# Shaping a nanobody against a cupin domain

A glutamate stands out on this site, carrying its negative charge in a loop beside strands rich in isoleucine, leucine and valine. It belongs to the target, a cupin type-2 domain-containing protein from Micromonosporaceae. None of the binders here has been made or tested, and all structures and binding effects are predictions.

Target sequence: MDRGGFRRYDEPGFRTHNEPGPHTHTVPEVFCIFQGSGTIEINGARADRFTAGDVLLIEPGEDHHLISEGDEPLVFSWMHLLP

Starting nanobody: EVQLVESGGGLVQPGGSLRLSCAASGFTFSSYSMSWVRQAPGKGLEWIGRIGSGGSTDYNPSLKSLVTISRDNSKNTLYLQMNSLRAEDTATYYCARPGIVKIHRGRIYYYSFYWGQGTTVTVSS

Predicted starting complex, target first:
């Protein structure tokens, strides 16, 4: 079953999936960024930045987190892709 | 562990052709997109192109007429065919497995976290 949704985070410095352990999926995941900016963290390290208008595809198995670093709330949609 | 090993480099005359290979292990090769990247002596990295798990390709527009990327999933091998080689194609050529694709303002960016050691191609008369 496909999973997707919308998220809004108001807090500066918010890190998605901030529970202990890595955050990975067995399928690709897409993020569509509607508002905000920040850092894409992959496997514990800064890999790139994002801003409003970006589309991000994270390949299976990559430990990934989005960190909100701008003055605006972070707003995005996300979806897991079927095999 | 993920391993990528390039081979097939060497000395070639201008106008010549060369096929590079990349042997992949430690992951399900058929499930991942793969890229070729090169670095000329004293220069930065230059993206050559990518091939998806289903065989779709995307190339650096400045190199598109000179290169062809292919894969053989039964052999866990990625290929780069280069034709009409010039002195400026002298470089170390790397295969890589992208981990992130970003679309920013209509452009597609590929970021790779696993790289091979490279194979050196020298084009000289």
């Amino acid at each position: 079953m496909d999973r997707g949704g919308f998220r809004r985070y108001d807090e500066p410095g918010f890190r998605t999936h901030n529970e202990p352990g890595p955050h990975t999926h067995t399928v690709p995941e897409v993020f569509c960024i509607f508002q905000g900016s920040g850092t894409i963290e992959i496997n514990g390290a800064r890999a790139d930045r994002f801003t409003a208008g970006d589309v991000l595809l994270i390949e299976p198995g990559e430990d990934h987190h989005l960190i909100s670093e701008g003055d605006e709330p972070l707003v995005f949609s996300w979806m897991h892709l079927l095999p | 562990e993920v391993q990528l090993v390039e081979s097939g480099g060497g000395l070639v005359q201008p106008g010549g052709s060369l096929r590079l290979s990349c042997a992949a292990s430690g992951f399900t090769f058929s499930s991942y997109s793969m890229s070729w990247v090169r670095q000329a002596p004293g220069k930065g990295l230059e993206w050559i192109g990518r091939i998806g798990s289903g065989g779709s390709t995307d190339y650096n527009p400045s190199l598109k007429s000179l290169v062809t990327i292919s894969r053989d999933n039964s052999k866990n091998t990625l290929y780069l065919q280069m034709n009409s080689l010039r002195a400026e194609d002298t470089a170390t050529y790397y295969c890589a497995r992208p981990g992130i694709v970003k679309i920013h303002r209509g452009r597609i960016y590929y970021y790779s976290f696993y790289w091979g050691q490279g194979t050196t191609v020298t084009v000289s008369s």

Numbering runs sequentially along each chain and follows no antibody scheme. The glutamate is target E62, which forms a salt bridge with binder R97. The binder's CDR3 loop lies along a target strand, with G99, V101 and I103 making backbone hydrogen bonds to target E59, L57 and V55, respectively. Each mutant is made from, and compared with, the best sequence so far, called the working design.

## 1. I100->L and Y109->S

With I100->L and Y109->S, both in CDR3, predicted affinity increases. Isoleucine 100 rests against target I42 and I58, whereas leucine meets I40 and L56, and binder Y32 gains contact with target E59. Position 109 makes no lasting contact in either form. A better hydrophobic fit at 100 is plausible, though the mutations are not separated. Both enter the working design.

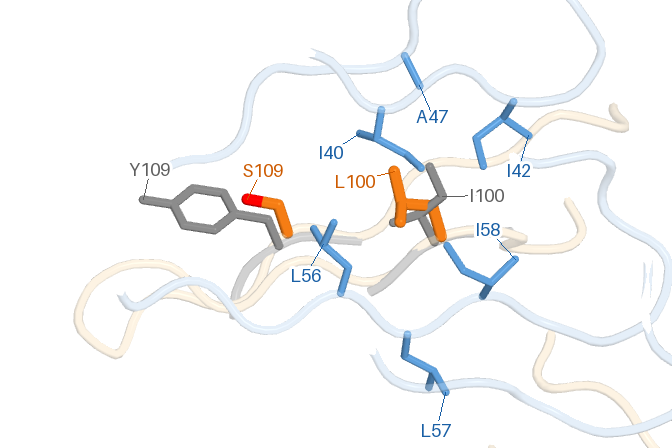
I100->L and Y109->S, with old side chains in gray, new ones in orange, and target residues including I40, I42, L56 and I58 in blue. In every panel, a dashed line is a polar contact in that particular model; the discussion ignores those that don't recur across predictions.

## 2. R97->K and Y111->D

The CDR3 pair R97->K and Y111->D gives a far poorer predicted binder and is dropped. R97 pairs with target E62 and Y111 hydrogen-bonds to target D48, but the mutant cannot be placed reliably. Aspartate may repel D48, and lysine may not reproduce arginine's reach and geometry. Either could be responsible.

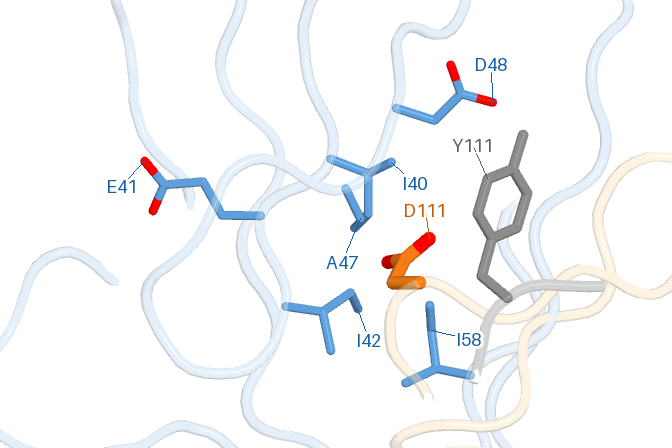
Y111->D, overlaid on the earlier design's pose, near target I42, A47 and D48.

## 3. G99->R

G99->R is strongly disfavored by the calculation. Glycine's backbone bonds to that of target E59, and with arginine no dependable binding arrangement emerges. Backbone pairing draws the chains close together, so a long side chain probably lacks room. Glycine stays.

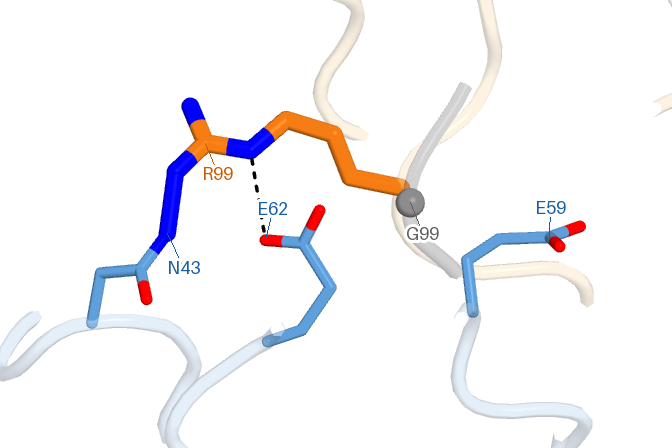
G99->R with target N43, E59 and E62.

## 4. Y114->K

Y114->K, at the end of CDR3, leaves predicted affinity about the same. Tyrosine only grazes target N43 and E62, while lysine forms a salt bridge with E62. A surface charge pair often gains little because both partners give up interactions with water, which may apply here. The working design keeps tyrosine.

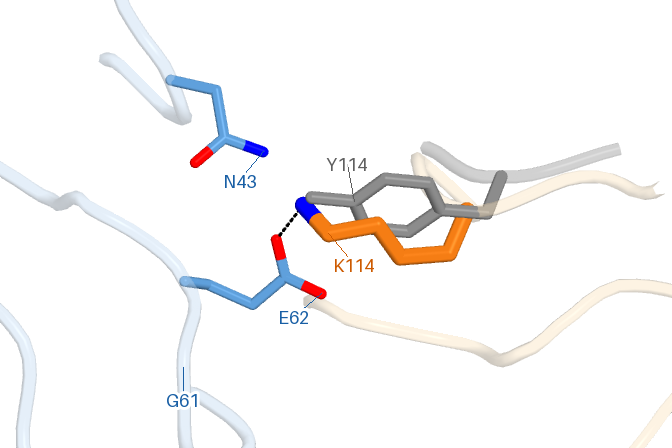
Y114->K with target N43, G61 and E62.

## 5. F113->S

The CDR3 mutant F113->S outperforms the working design in silico and replaces it. Phenylalanine lies against target I42 and A47, while serine sits against target N43 and hydrogen-bonds to it. Binder Y111 now leaves target D48 and takes over I42 and A47. The smaller residue seems to add a polar contact while letting another ring cover the hydrophobic patch, so the effect extends beyond the mutated position.

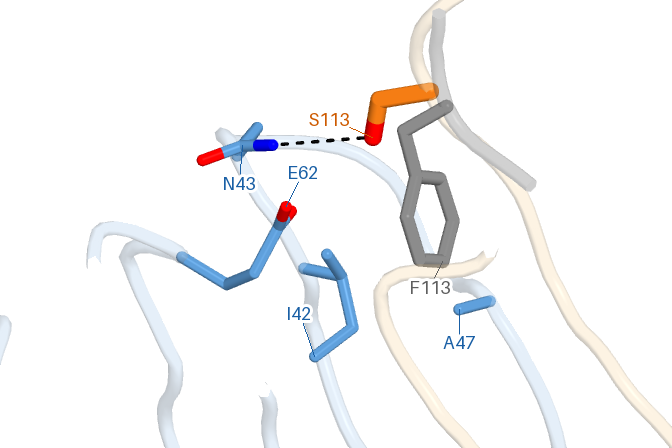
F113->S with target I42, N43, A47 and E62.

## 6. Y114->N

Predicted affinity decreases with Y114->N. Of tyrosine's light contacts with target N43 and E62, asparagine retains only that with N43, and binder S113 no longer nestles against N43. The shorter side chain may give this end of the loop less support. Tyrosine is retained.

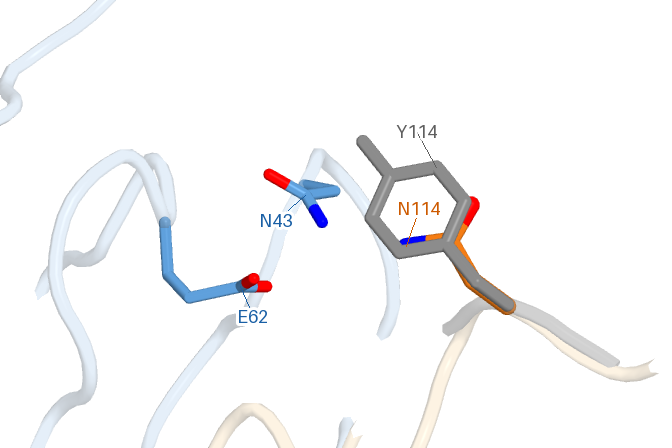
Y114->N with target N43 and E62.

## 7. G99->W and L100->D

Together, G99->W and L100->D underperform by a wide margin in silico, and neither is kept. In the working design, G99 bonds to the backbone of target E59 and L100 sits among target I40, I42 and L56. The mutant yields no trustworthy complex. Crowding by tryptophan and the cost of burying a charge are both reasonable explanations.

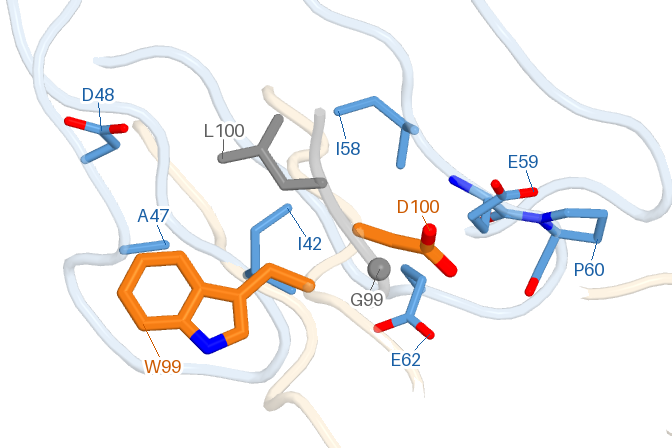
G99->W and L100->D, overlaid on the earlier design's pose, near target I42, I58, E59 and E62.

## 8. P98->V and S113->D

Combining P98->V and S113->D in CDR3 makes a poorer predicted binder, which is set aside. Valine, like proline, just brushes target E59. Aspartate keeps the hydrogen bond to target N43 but brings a negative charge near target E62, and binder Y32 loses contact with target P60. Repulsion may contribute, as may the loss of proline's rigidity.

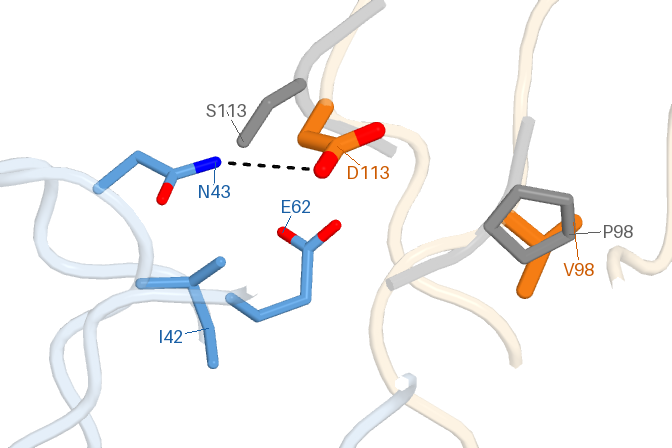
S113->D and P98->V with target I42, N43 and E62.

## 9. R105->G

The calculation is essentially indifferent to R105->G. Neither residue engages the target consistently from this CDR3 position, although binder Y32 loses its contact with target E59. The arginine side chain appears to contribute little to the interface, but with no gain from removing it, R105 stays.

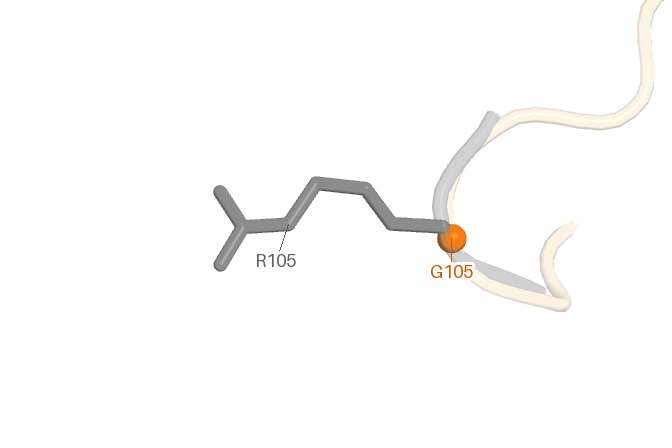
R105->G, with no target residue near enough to be drawn.

## 10. Y114->T

Y114->T sharply decreases predicted affinity and is rejected. Threonine loses the faint contacts with target N43 and E62, which hardly explains so large a drop. Since lysine is tolerated and asparagine is not, a long side chain may help shape the loop, and threonine's branching next to the backbone could add strain.

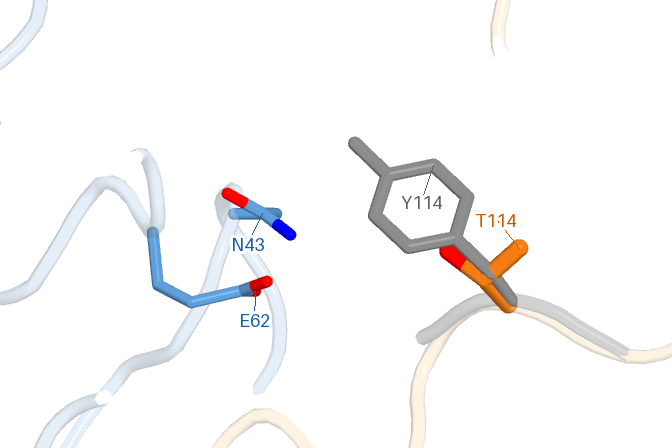
Y114->T with target N43 and E62.

## 11. S109->T

S109->T performs about as well in silico as the working design. There, serine now hydrogen-bonds to target D48, which threonine only skims. That bond therefore seems to be worth little, even though it looks appealing in a model. Serine remains.

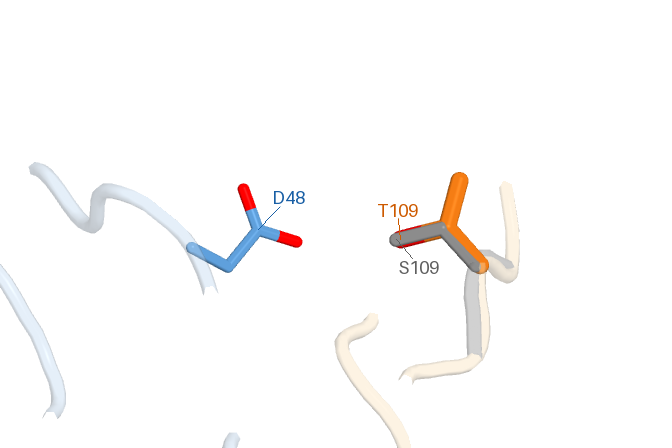
S109->T with target D48.

## 12. G52->R and S113->G

The mutant carrying G52->R in CDR2 and S113->G in CDR3 is heavily disfavored by the calculation. Binder position 52 makes no persistent contact before or after. Glycine 113 gives up serine's hydrogen bond and close fit with target N43, and binder Y32 loses target E59. A missing hydroxyl and a looser loop could explain the result, but arginine might also disturb the nanobody itself. Neither mutation is kept.

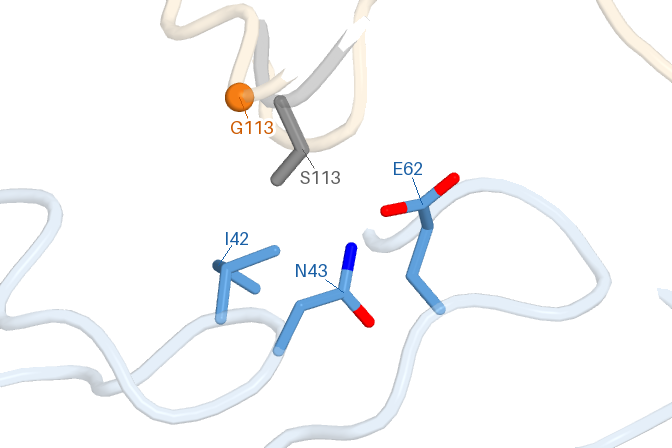
S113->G with target I42, N43 and E62.

## 13. S112->Y

S112->Y produces a better predicted binder, which becomes the working design. Neither serine nor tyrosine at this CDR3 position holds a contact with the target. The change appears next door, where binder S113 gains a hydrogen bond to target E62 and stops leaning on target N43. The benefit is presumably indirect, perhaps through the conformation of the loop.

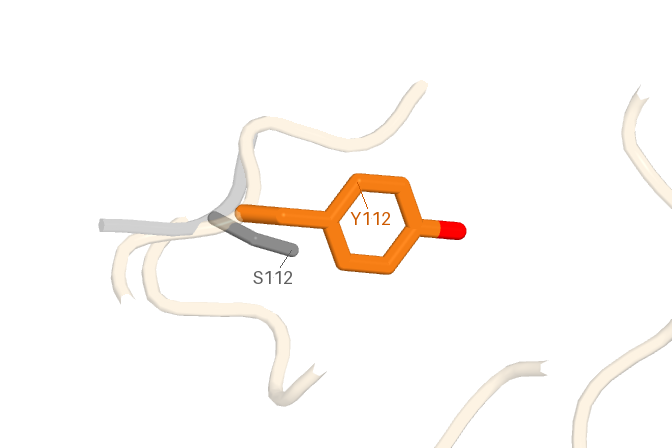
S112->Y, with no target residue close enough to appear.

## 14. S113->Y

With S113->Y, predicted affinity decreases steeply. Tyrosine trades the hydrogen bond to target E62 for contact with target I42. Binder Y111 retreats from target I42 and A47 to D48, and binder Y32 loses its bond to the backbone of target P60. This largely reverses the rearrangement in mutant 5, suggesting that a ring at 113 competes with Y111 for the same patch. Serine stays.

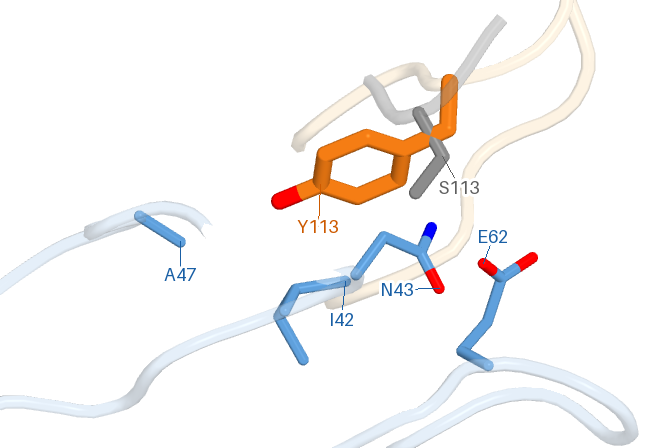
S113->Y with target I42, N43, A47 and E62.

## 15. Y111->L

Y111->L greatly underperforms in silico and is discarded. Tyrosine spans target I42 and A47, but leucine reaches only A47. A new contact between binder I103 and target V55 does not compensate. Hydrophobic character alone seems insufficient here, and the length and flat face of the ring probably matter.

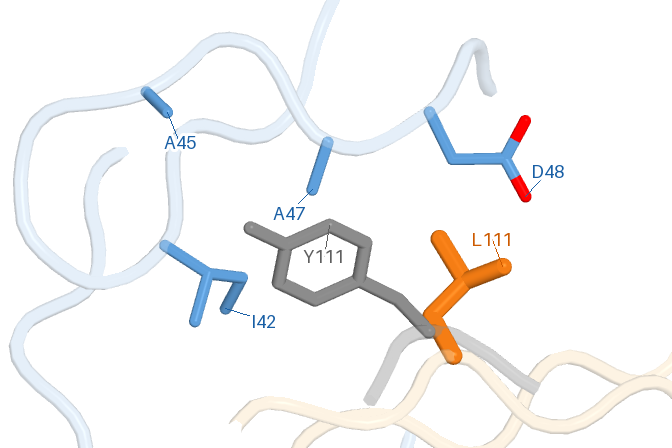
Y111->L with target I42, A45, A47 and D48.

## 16. G99->I

G99->I is a much poorer predicted binder, so glycine is retained. Isoleucine preserves the backbone bond to target E59 and adds contacts with target I42 and E62, while binder I103 gains contact with target V55. However, binder L100 loses target I40, Y111 loses target I42, and S113 loses its bond to target E62. The added side chain appears to win its contacts by displacing its neighbors.

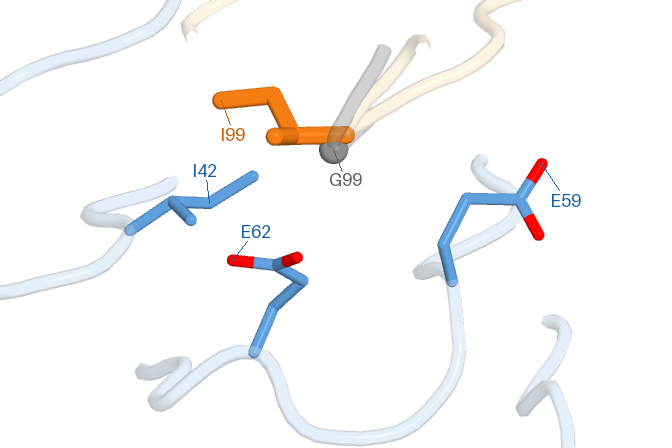
G99->I with target I42, E59 and E62.

## 17. Y32->L

The calculation disfavors Y32->L in CDR1. Both side chains lie against target P60, but only tyrosine also hydrogen-bonds to its backbone. Leucine's side chain has no polar group, so the missing bond is the simplest explanation. The working design keeps Y32.

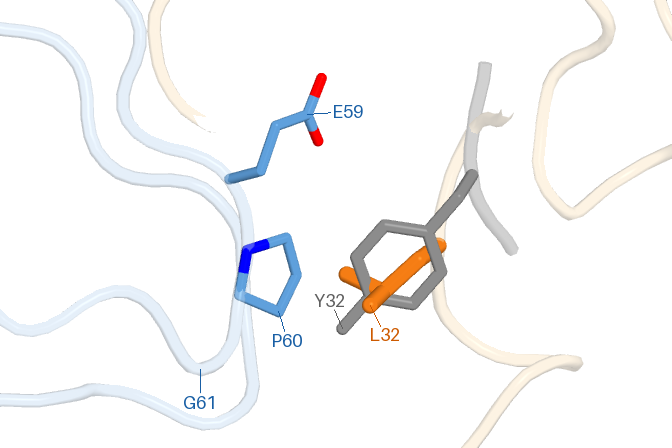
Y32->L with target E59, P60 and G61.

## 18. G99->N and I103->Y

Pairing G99->N with I103->Y causes a large decrease in predicted affinity, and both are dropped. Each position keeps its backbone bond, and tyrosine adds contact with target V55. Asparagine presses against target I42 and E62 and hydrogen-bonds to E62, while binder S113 loses its own bond to that glutamate. The other mutants at 99 make asparagine the likelier cause, although its effect is not isolated.

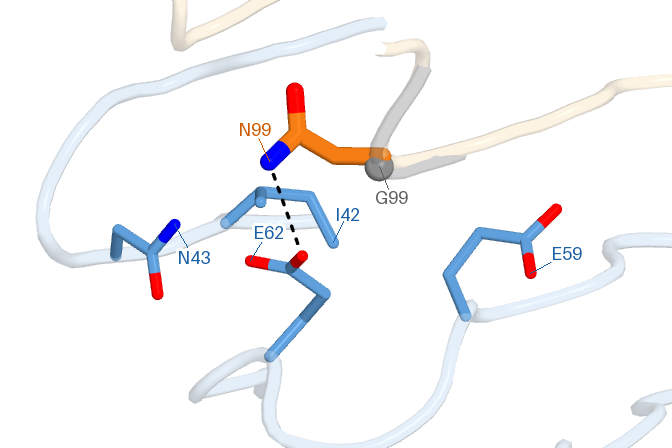
G99->N with target I42, N43, E59 and E62.

## 19. I103->L and Y111->I

The mutant with I103->L and Y111->I underperforms in silico and is not carried forward. Leucine 103 keeps the backbone bond to target V55 and settles against that residue. Isoleucine 111 touches target A47 but loses I42, just as leucine does there. Incomplete coverage of the patch is again plausible, though the share of each mutation is unknown.

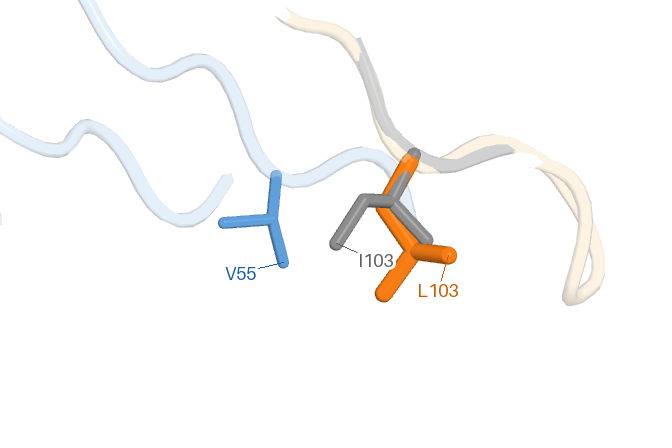
I103->L with target V55.

## The final design

The best design is mutant 13, which carries I100->L, Y109->S, S112->Y and F113->S. It is a far better predicted binder than the starting nanobody, and its interface is modelled with confidence.

Final sequence: EVQLVESGGGLVQPGGSLRLSCAASGFTFSSYSMSWVRQAPGKGLEWIGRIGSGGSTDYNPSLKSLVTISRDNSKNTLYLQMNSLRAEDTATYYCARPGLVKIHRGRISYYYSYWGQGTTVTVSS

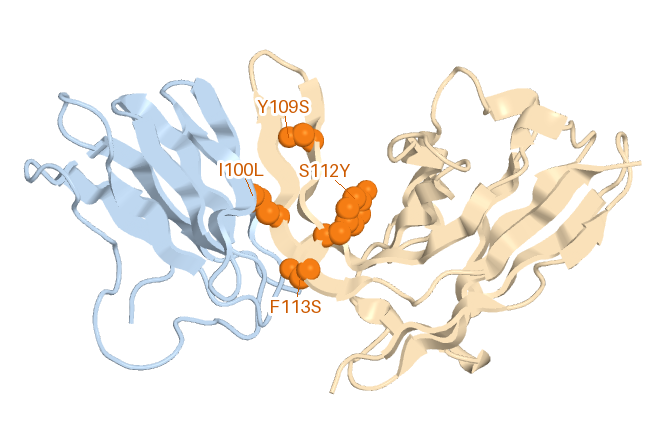
The whole final complex, with the target in pale blue, the binder in pale orange, and side chains that differ from the start as orange spheres.

## What this target wants from a binder

The predictions favor a CDR3 that pairs its backbone with target V55, L57 and E59 through binder I103, V101 and G99. Beside that pairing, they favor hydrophobic cover, with an aromatic Y111 across target I42 and A47 and an aliphatic residue at 100. Leucine there reaches target I40, I42 and L56, although its benefit is seen only together with S109.

Polar contacts surround this core. Binder R97 and a small, neutral S113 engage target E62, and Y32 bonds to the backbone of target P60. Binder K102 pairs with target D48 and H104 bonds to target D54, though neither is varied. Positions with little direct contact also count, as the calculation prefers tyrosine over serine at 112 and a long side chain, tyrosine or lysine, at 114.

The predictions argue against replacing glycine at 99, placing a ring at 113, using an aliphatic residue at 111 or 32, and shortening 114. With less certainty, because the evidence comes from paired mutations, they also disfavor aspartate at 100, 111 or 113, where it would face the target's hydrophobic patch or its acidic residues.